Biochemist: The target is a HicB-like antitoxin domain-containing protein from Candidatus Dependentiae: MKNKNLKYYLDLPWTYILQEDIDNKGKKIYILSVNELPGVKTDAYSREEAFEEIKDALRAAIELYIKMGDRIPEPKKMSAKKFKGNITYRTTQERHNQLADEAKKRKIPINKLIDEIIGNALSTSNYHNIKRK

The starting antibody Fv, each chain numbered sequentially, is: VH: EVKLVESGGGLVKPGGSLKLSCTASGISFNDFWMSWVRQIPEKRLEWVASIFDDGRTIYPDSVKGRFTISRDNVRNILYLQMSSLRSEDTALYYCARNFSLRYWGQGTLVTVSS VL: DIVMTQAAFSNPVTLGTSASISCRSTKSLYSGDYIVYLYWYLQKPGQSPQLLIYQGSKRFSGVPDRFSSSGSGTDFTLRISRVEAEDVGVYYCAQGLVLLLTFGGGTKLEIK

In silico complex, binder last:
Amino acid sequence: MKNKNLKYYLDLPWTYILQEDIDNKGKKIYILSVNELPGVKTDAYSREEAFEEIKDALRAAIELYIKMGDRIPEPKKMSAKKFKGNITYRTTQERHNQLADEAKKRKIPINKLIDEIIGNALSTSNYHNIKRK
Amino acid sequence: EVKLVESGGGLVKPGGSLKLSCTASGISFNDFWMSWVRQIPEKRLEWVASIFDDGRTIYPDSVKGRFTISRDNVRNILYLQMSSLRSEDTALYYCARNFSLRYWGQGTLVTVSS
Amino acid sequence: DIVMTQAAFSNPVTLGTSASISCRSTKSLYSGDYIVYLYWYLQKPGQSPQLLIYQGSKRFSGVPDRFSSSGSGTDFTLRISRVEAEDVGVYYCAQGLVLLLTFGGGTKLEIK
């Protein structure tokens, strides 16, 4: 596994959230944050300035996390923007027949059966909500 | 308009303690980087504490173990708890927001003197 | 640690002329992403510091275009064309490459 350095993290496809708000004097203000790193947040009275300033905040936060040895949440791959739950499953004819027969027996759609089987398997692995010290 | 107002400064003896407050208005400061910066009598600026949204904090060695930054997101108040104060801690203390320190308060004076 | 060095005083300047304020860092402030993590602040008499320049040369919102910053990775200059009376104060440079901003000692600009 390669050492993940500052450049690695800065090149990740972070998700930026821009919010418009009004300050207490009625002036429009822009709030920009990084979805995966909520503490990386800034505000400005123009969108351009907010975007430039968030780069400083992001770099500083990542350097801090690396220095402290913290785990840094990573954004998902570009191909994983919003998963809609559509998965292409390719398998053998035999396995497909087994799934179809079991789905018919349980009177549920085959995709619901597959989801149940996968859900059970994921709940018995370290993938699911198992904390580390 | 984003506005920061510090309070709680005053005269304290060496070894004493003091808690500074900074009230933010304009917009909520939830999830923003908040910092304390002090200006020493030589007019030097020194960053002394920062706090992130998740409660993580960072301090320079000069104040580490003696100063604690914290915040109350409900009231929009940033705190600096100072203990074991020394004469070299005498300064005007500013609170500031964002990494680039684009918003500054007017400062509150802390004097540590026998 | 990165040390930022400034002269304590600039030469006094005549209103309407140009002024330059120098800043030097002990390490290059360039990152691998070609951003220069240099900041300039102005503290006018009796006021708190205010941000002028960020990321090496970008003017903060509301800062007049007569302020500019240039330099190499360790040597930086804030230039003020057509100095005005309200430009009087102490100018600080700061590095943001390494966490916890480190400030220079400040340079006082005086009008002749």

Structural biologist: All the structures are modelled, so every effect on binding is a prediction rather than a measurement.

Biochemist: VH F52 rests against target L64, while VL L38 makes no lasting contact. If this starting template acquires VH F52I and VL L38N, which way does binding move?

Structural biologist: Probably nowhere, so the template stays. Isoleucine still meets L64, suggesting that an aromatic ring is optional, and asparagine makes no lasting contact either.

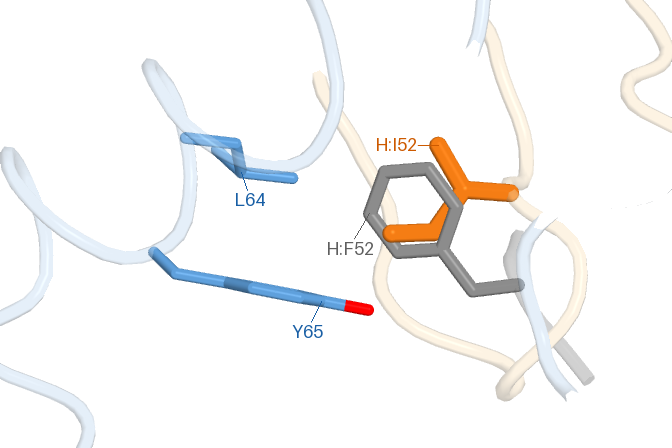
VH F52I beside target L64 and Y65, with the old side chain gray, the new one orange and target residues blue. Throughout, dashed lines are the polar contacts of just the one model drawn; the text goes by what most predictions agree on, which may be fewer bonds.

Biochemist: VH F32 touches target K41, T42 and D43. VH D53 touches target P38 and hydrogen-bonds to the G39 backbone, and VH R56 lies against target Y65 while salt-bridging D70. What's the likely effect of VH F32P/D53T/R56Q?

Structural biologist: Likely no real change. Proline keeps only K41 and threonine only G39. Glutamine touches L64 and Y65 and hydrogen-bonds to D70, so that salt bridge seems dispensable.

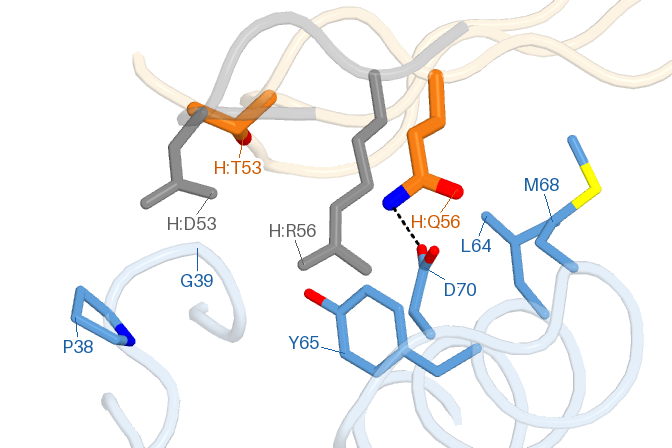
VH R56Q/D53T with target P38, G39, L64, Y65, M68 and D70.

Biochemist: Is VH R56I alone, at that same Y65 and D70 contact, something I'd regret ordering?

Structural biologist: No, predicted binding improves, and this becomes the template. Isoleucine gives up D70 but nestles against target L64, Y65 and M68. That greasy helical patch probably suits a compact hydrophobe better than a flexible, charged side chain.

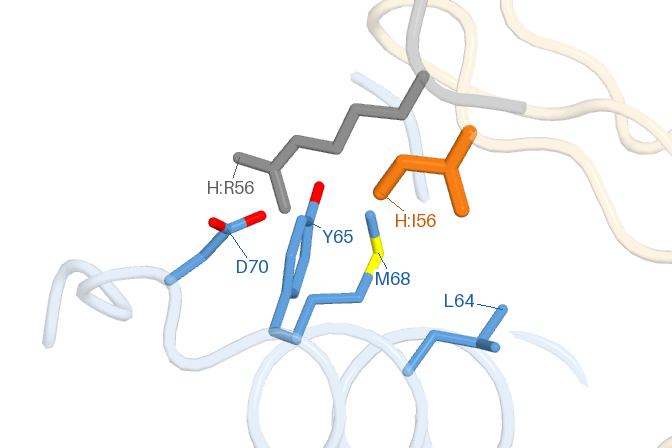
VH R56I with target L64, Y65, M68 and D70.

Biochemist: VH I56 covers that patch, VH N98 hydrogen-bonds to target T42 and D43, and the VL S61 backbone bonds to target E49. Would you expect VH I56L/N98D with VL S61T to destabilise the complex?

Structural biologist: No, stability likely stays the same. Leucine keeps only Y65, aspartate sits near the like-charged D43, and threonine bonds to E49. New bonds from VH R102 to T42 and D43 may compensate.

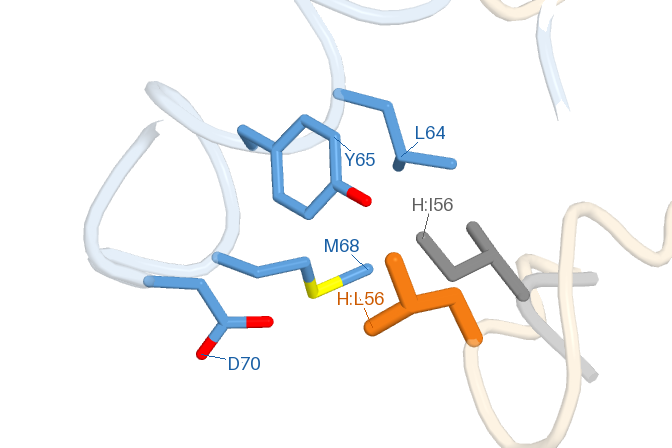
VH I56L with target L64, Y65, M68 and D70.

Biochemist: VH Y103 hydrogen-bonds to target D43, VL Y39 to target D56, and the VL L97 backbone to target R59. Should VH Y103V with VL Y39R/L97Y count as a gain-of-binding variant?

Structural biologist: No, it's predicted to be neutral. Valine and arginine make no lasting contact, and the new tyrosine only grazes R59 and E63. The lost bonds seem expendable, perhaps because VH R102 gains a salt bridge to D43.

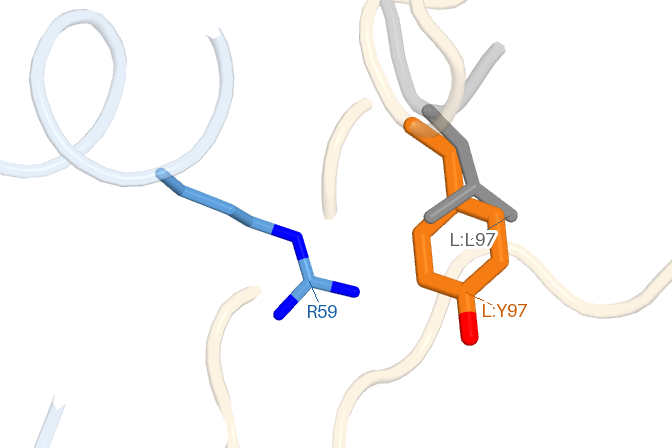
VL L97Y beside target R59.

Biochemist: Would VL L97R alone, where the backbone holds target R59, make the binder better?

Structural biologist: Probably not; it looks unchanged. Arginine merely brushes target R59 and E63, so its charge apparently finds no firm partner.

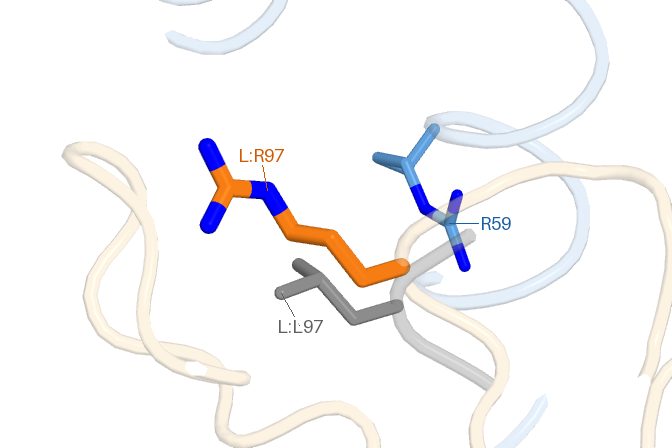
VL L97R beside target R59.

Biochemist: VH F99 lies against target D56 and A60, VH Y103 bonds to target D43, and VL L97 to target R59. With VH F99M/Y103I and VL L97I, where does binding go?

Structural biologist: Downward, most likely, so we keep the template. The modelled placement is too uncertain to read contacts from, and I can't blame any single replacement.

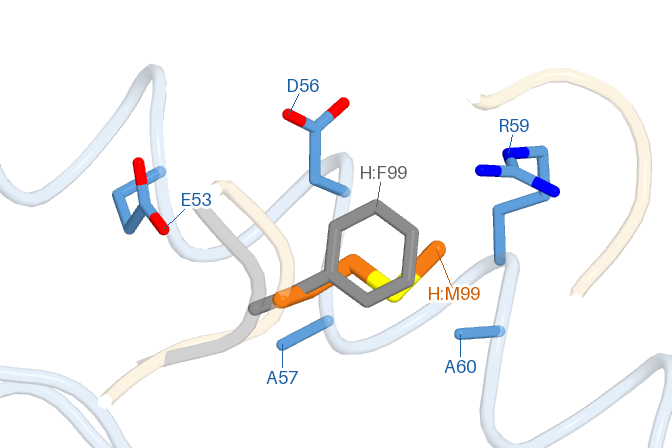
VH F99M with target E53, D56, A57, R59 and A60.

Biochemist: In this template VH D53 hydrogen-bonds to target Y65, and the VL S61 backbone to target E49. What should VH D53E with VL S61V do?

Structural biologist: Likely very little. Glutamate keeps the Y65 bond and touches target G39, while valine leans on E49 without bonding. These look like near-even exchanges.

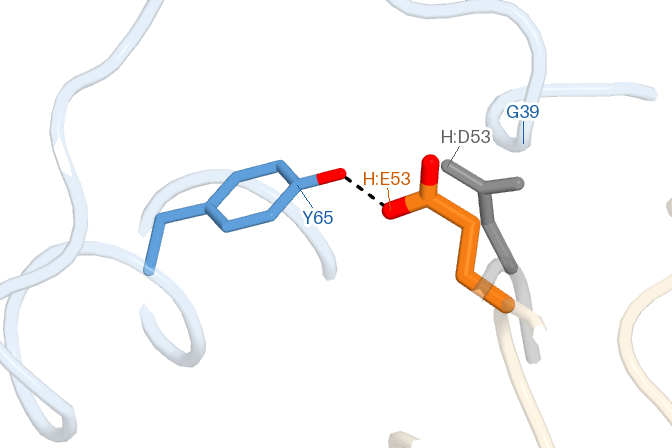
VH D53E with target G39 and Y65.

Biochemist: Would I regret ordering VH F99V, replacing the ring against target D56 and A60?

Structural biologist: Not really; predicted binding is unchanged. Valine touches D56, A57 and A60, so a smaller hydrophobe seems sufficient on this stretch of helix.

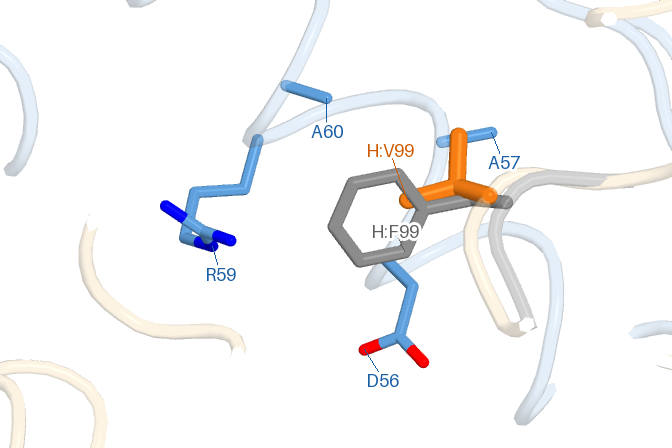
VH F99V with target D56, A57, R59 and A60.

Biochemist: VH R97 salt-bridges target D43, and VL L97 has its backbone bond to target R59. Would VH R97K with VL L97D destabilise the complex?

Structural biologist: No, stability likely holds level. Lysine preserves the bridge, so either positive residue seems to serve. Aspartate loses the R59 bond and only skims target E63.

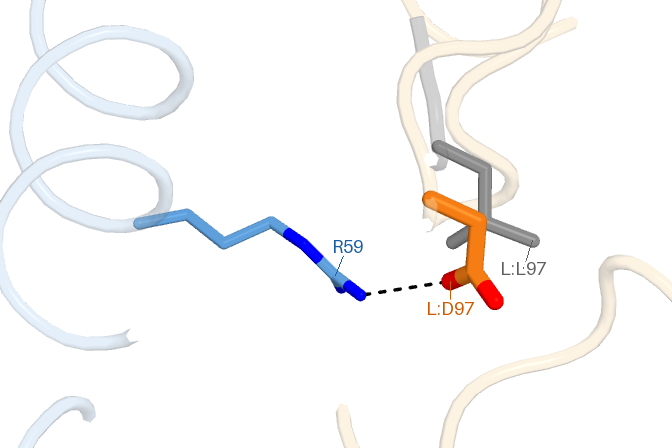
VL L97D beside target R59.

Biochemist: VL G32 has no lasting contact, while VL L99 touches target A60, E63 and L64. Is VL G32V/L99A a gain-of-binding variant?

Structural biologist: Yes, the predicted gain is large, and it becomes the template. Valine reaches L6 and K7 on a helix near the target's N terminus, and alanine keeps only L64. Burying that extra surface is a plausible cause, though trimming the leucine could also help, and neither replacement appears alone.

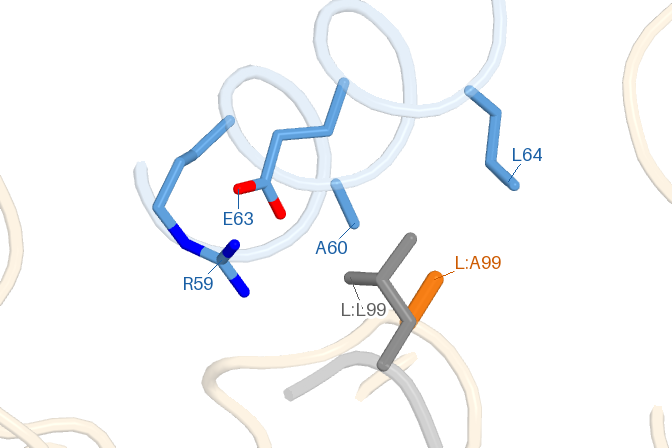
VL L99A with target R59, A60, E63 and L64.

Biochemist: VH N98 still hydrogen-bonds to target T42 and D43. Would VH N98D by itself improve the binder?

Structural biologist: Probably not; it looks worse, and we drop it. Aspartate loses both bonds and puts a negative charge beside D43, which presumably repels it. The earlier variant containing it had other replacements and a different template, which may have masked the cost.

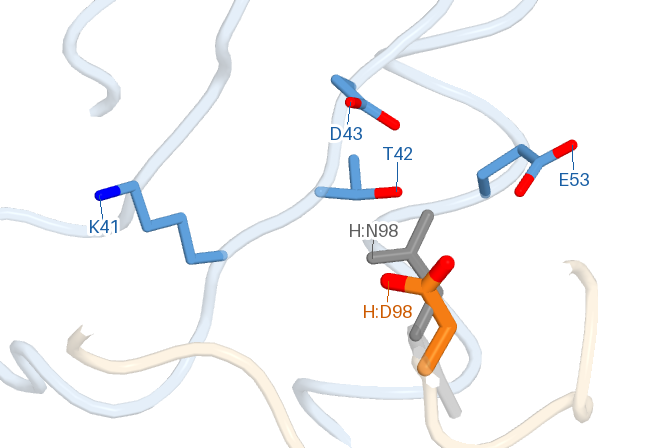
VH N98D with target K41, T42, D43 and E53.

Biochemist: VL V98 makes no lasting contact. If the template acquires VL V98T, which way does binding move?

Structural biologist: It probably stays flat. Threonine only brushes target R59 and E63, apparently leaving its hydroxyl little to do.

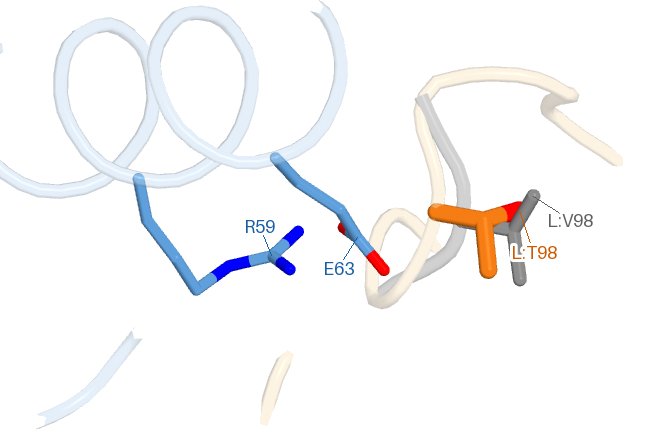
VL V98T with target R59 and E63.

Biochemist: VH R102 bonds to the target D43 backbone and touches Y45, VH Y103 also bonds to D43, and VL S31 grazes target L6 and R59. What's the likely effect of VH R102L/Y103R with VL S31Y?

Structural biologist: Likely a large loss, so the template stands. Leucine touches target E53, arginine only skims D43 and A44, and tyrosine finds no lasting partner. VH N98 loses its D43 bond too. I suspect the collapse of that polar network, but can't separate the replacements.

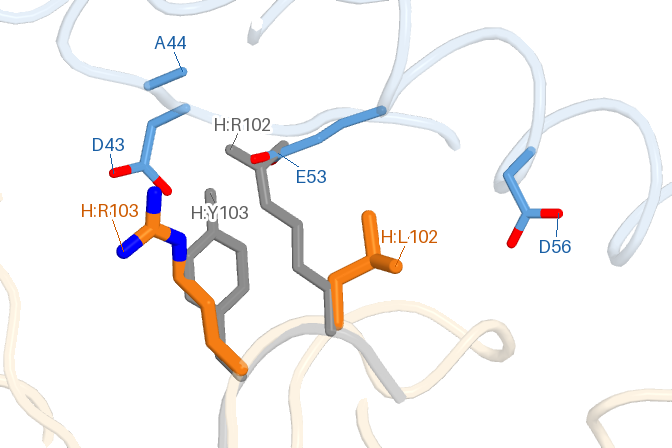
VH R102L/Y103R with target D43, A44, E53 and D56, the old binder laid onto the new pose.

Biochemist: VH F52 now contacts target A61, L64 and Y65. Would I regret ordering VH F52L?

Structural biologist: Not really; binding is predicted to be unchanged, so the template keeps phenylalanine. Leucine touches target G39, A61 and Y65, again suggesting that an aliphatic side chain suffices.

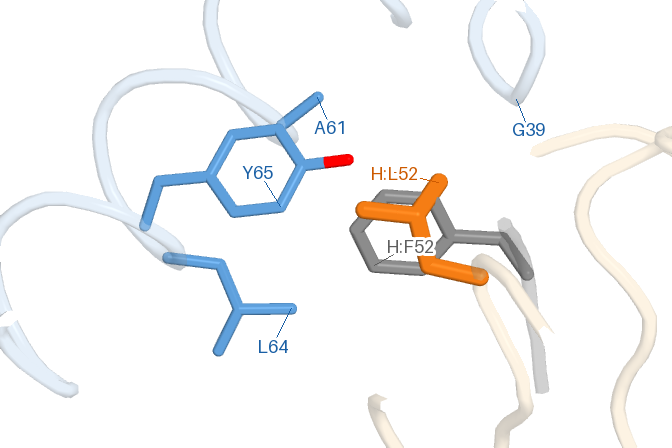
VH F52L with target G39, A61, L64 and Y65.

Biochemist: Besides those VH F52 contacts, VH D53 touches target G39 and bonds to Y65, while VL L100 has no lasting partner. Would VH F52L/D53A with VL L100D destabilise the complex?

Structural biologist: No, the complex is likely stabilised, and this becomes the template. Leucine meets L64 and Y65, alanine forms a backbone-to-backbone hydrogen bond with G39, and aspartate salt-bridges target K67. Since F52L alone is neutral, the gain may come from the closer fit at G39, the new charge pair, or the combination.

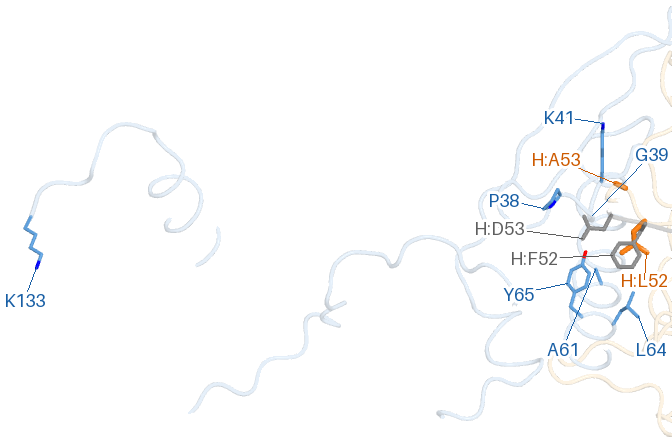
VH F52L/D53A with target P38, G39, K41, A61, L64, Y65 and K133.

Biochemist: Which design is best overall?

Structural biologist: That one, carrying VH F52L/D53A/R56I and VL G32V/L99A/L100D. It is predicted to bind far better than the start, with a confidently modelled interface: VH: EVKLVESGGGLVKPGGSLKLSCTASGISFNDFWMSWVRQIPEKRLEWVASILADGITIYPDSVKGRFTISRDNVRNILYLQMSSLRSEDTALYYCARNFSLRYWGQGTLVTVSS VL: DIVMTQAAFSNPVTLGTSASISCRSTKSLYSVDYIVYLYWYLQKPGQSPQLLIYQGSKRFSGVPDRFSSSGSGTDFTLRISRVEAEDVGVYYCAQGLVADLTFGGGTKLEIK

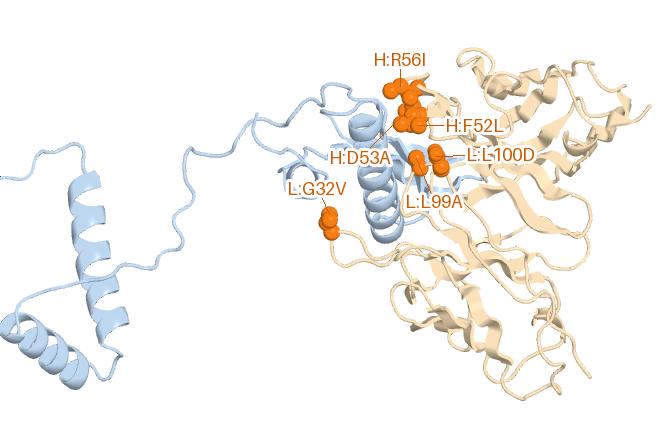
The whole final complex, target pale blue and binder pale orange, with side chains that differ from the start as orange spheres.

Biochemist: So what does this target want from a binder?

Structural biologist: The predictions favor hydrophobic cover for the target helix from A57 to Y65, supplied by VH W33, L52, I56, I58 and F99. Isoleucine beats arginine at VH 56, while VH 52 and 99 don't need rings.

Around target T42, D43 and E53, they favor hydrogen-bond donors and positive charge: arginine or lysine at VH 97, asparagine at VH 98, and probably arginine at VH 102. VL Y37, Y39 and Q55 meet target D56, though Y39 appears replaceable.

At the edges, they favor valine at VL 32 reaching target L6 and K7, paired with alanine at VL 99. They also favor alanine at VH 53 against target G39 together with aspartate at VL 100 facing target K67. Each pair is supported only in combination.

The replacements at VL 61, 97 and 98 offer no evident predicted gain. Avoid an acid at VH 98, and be wary of replacing VH Y103 together with F99 or R102, as both such variants are predicted to weaken binding.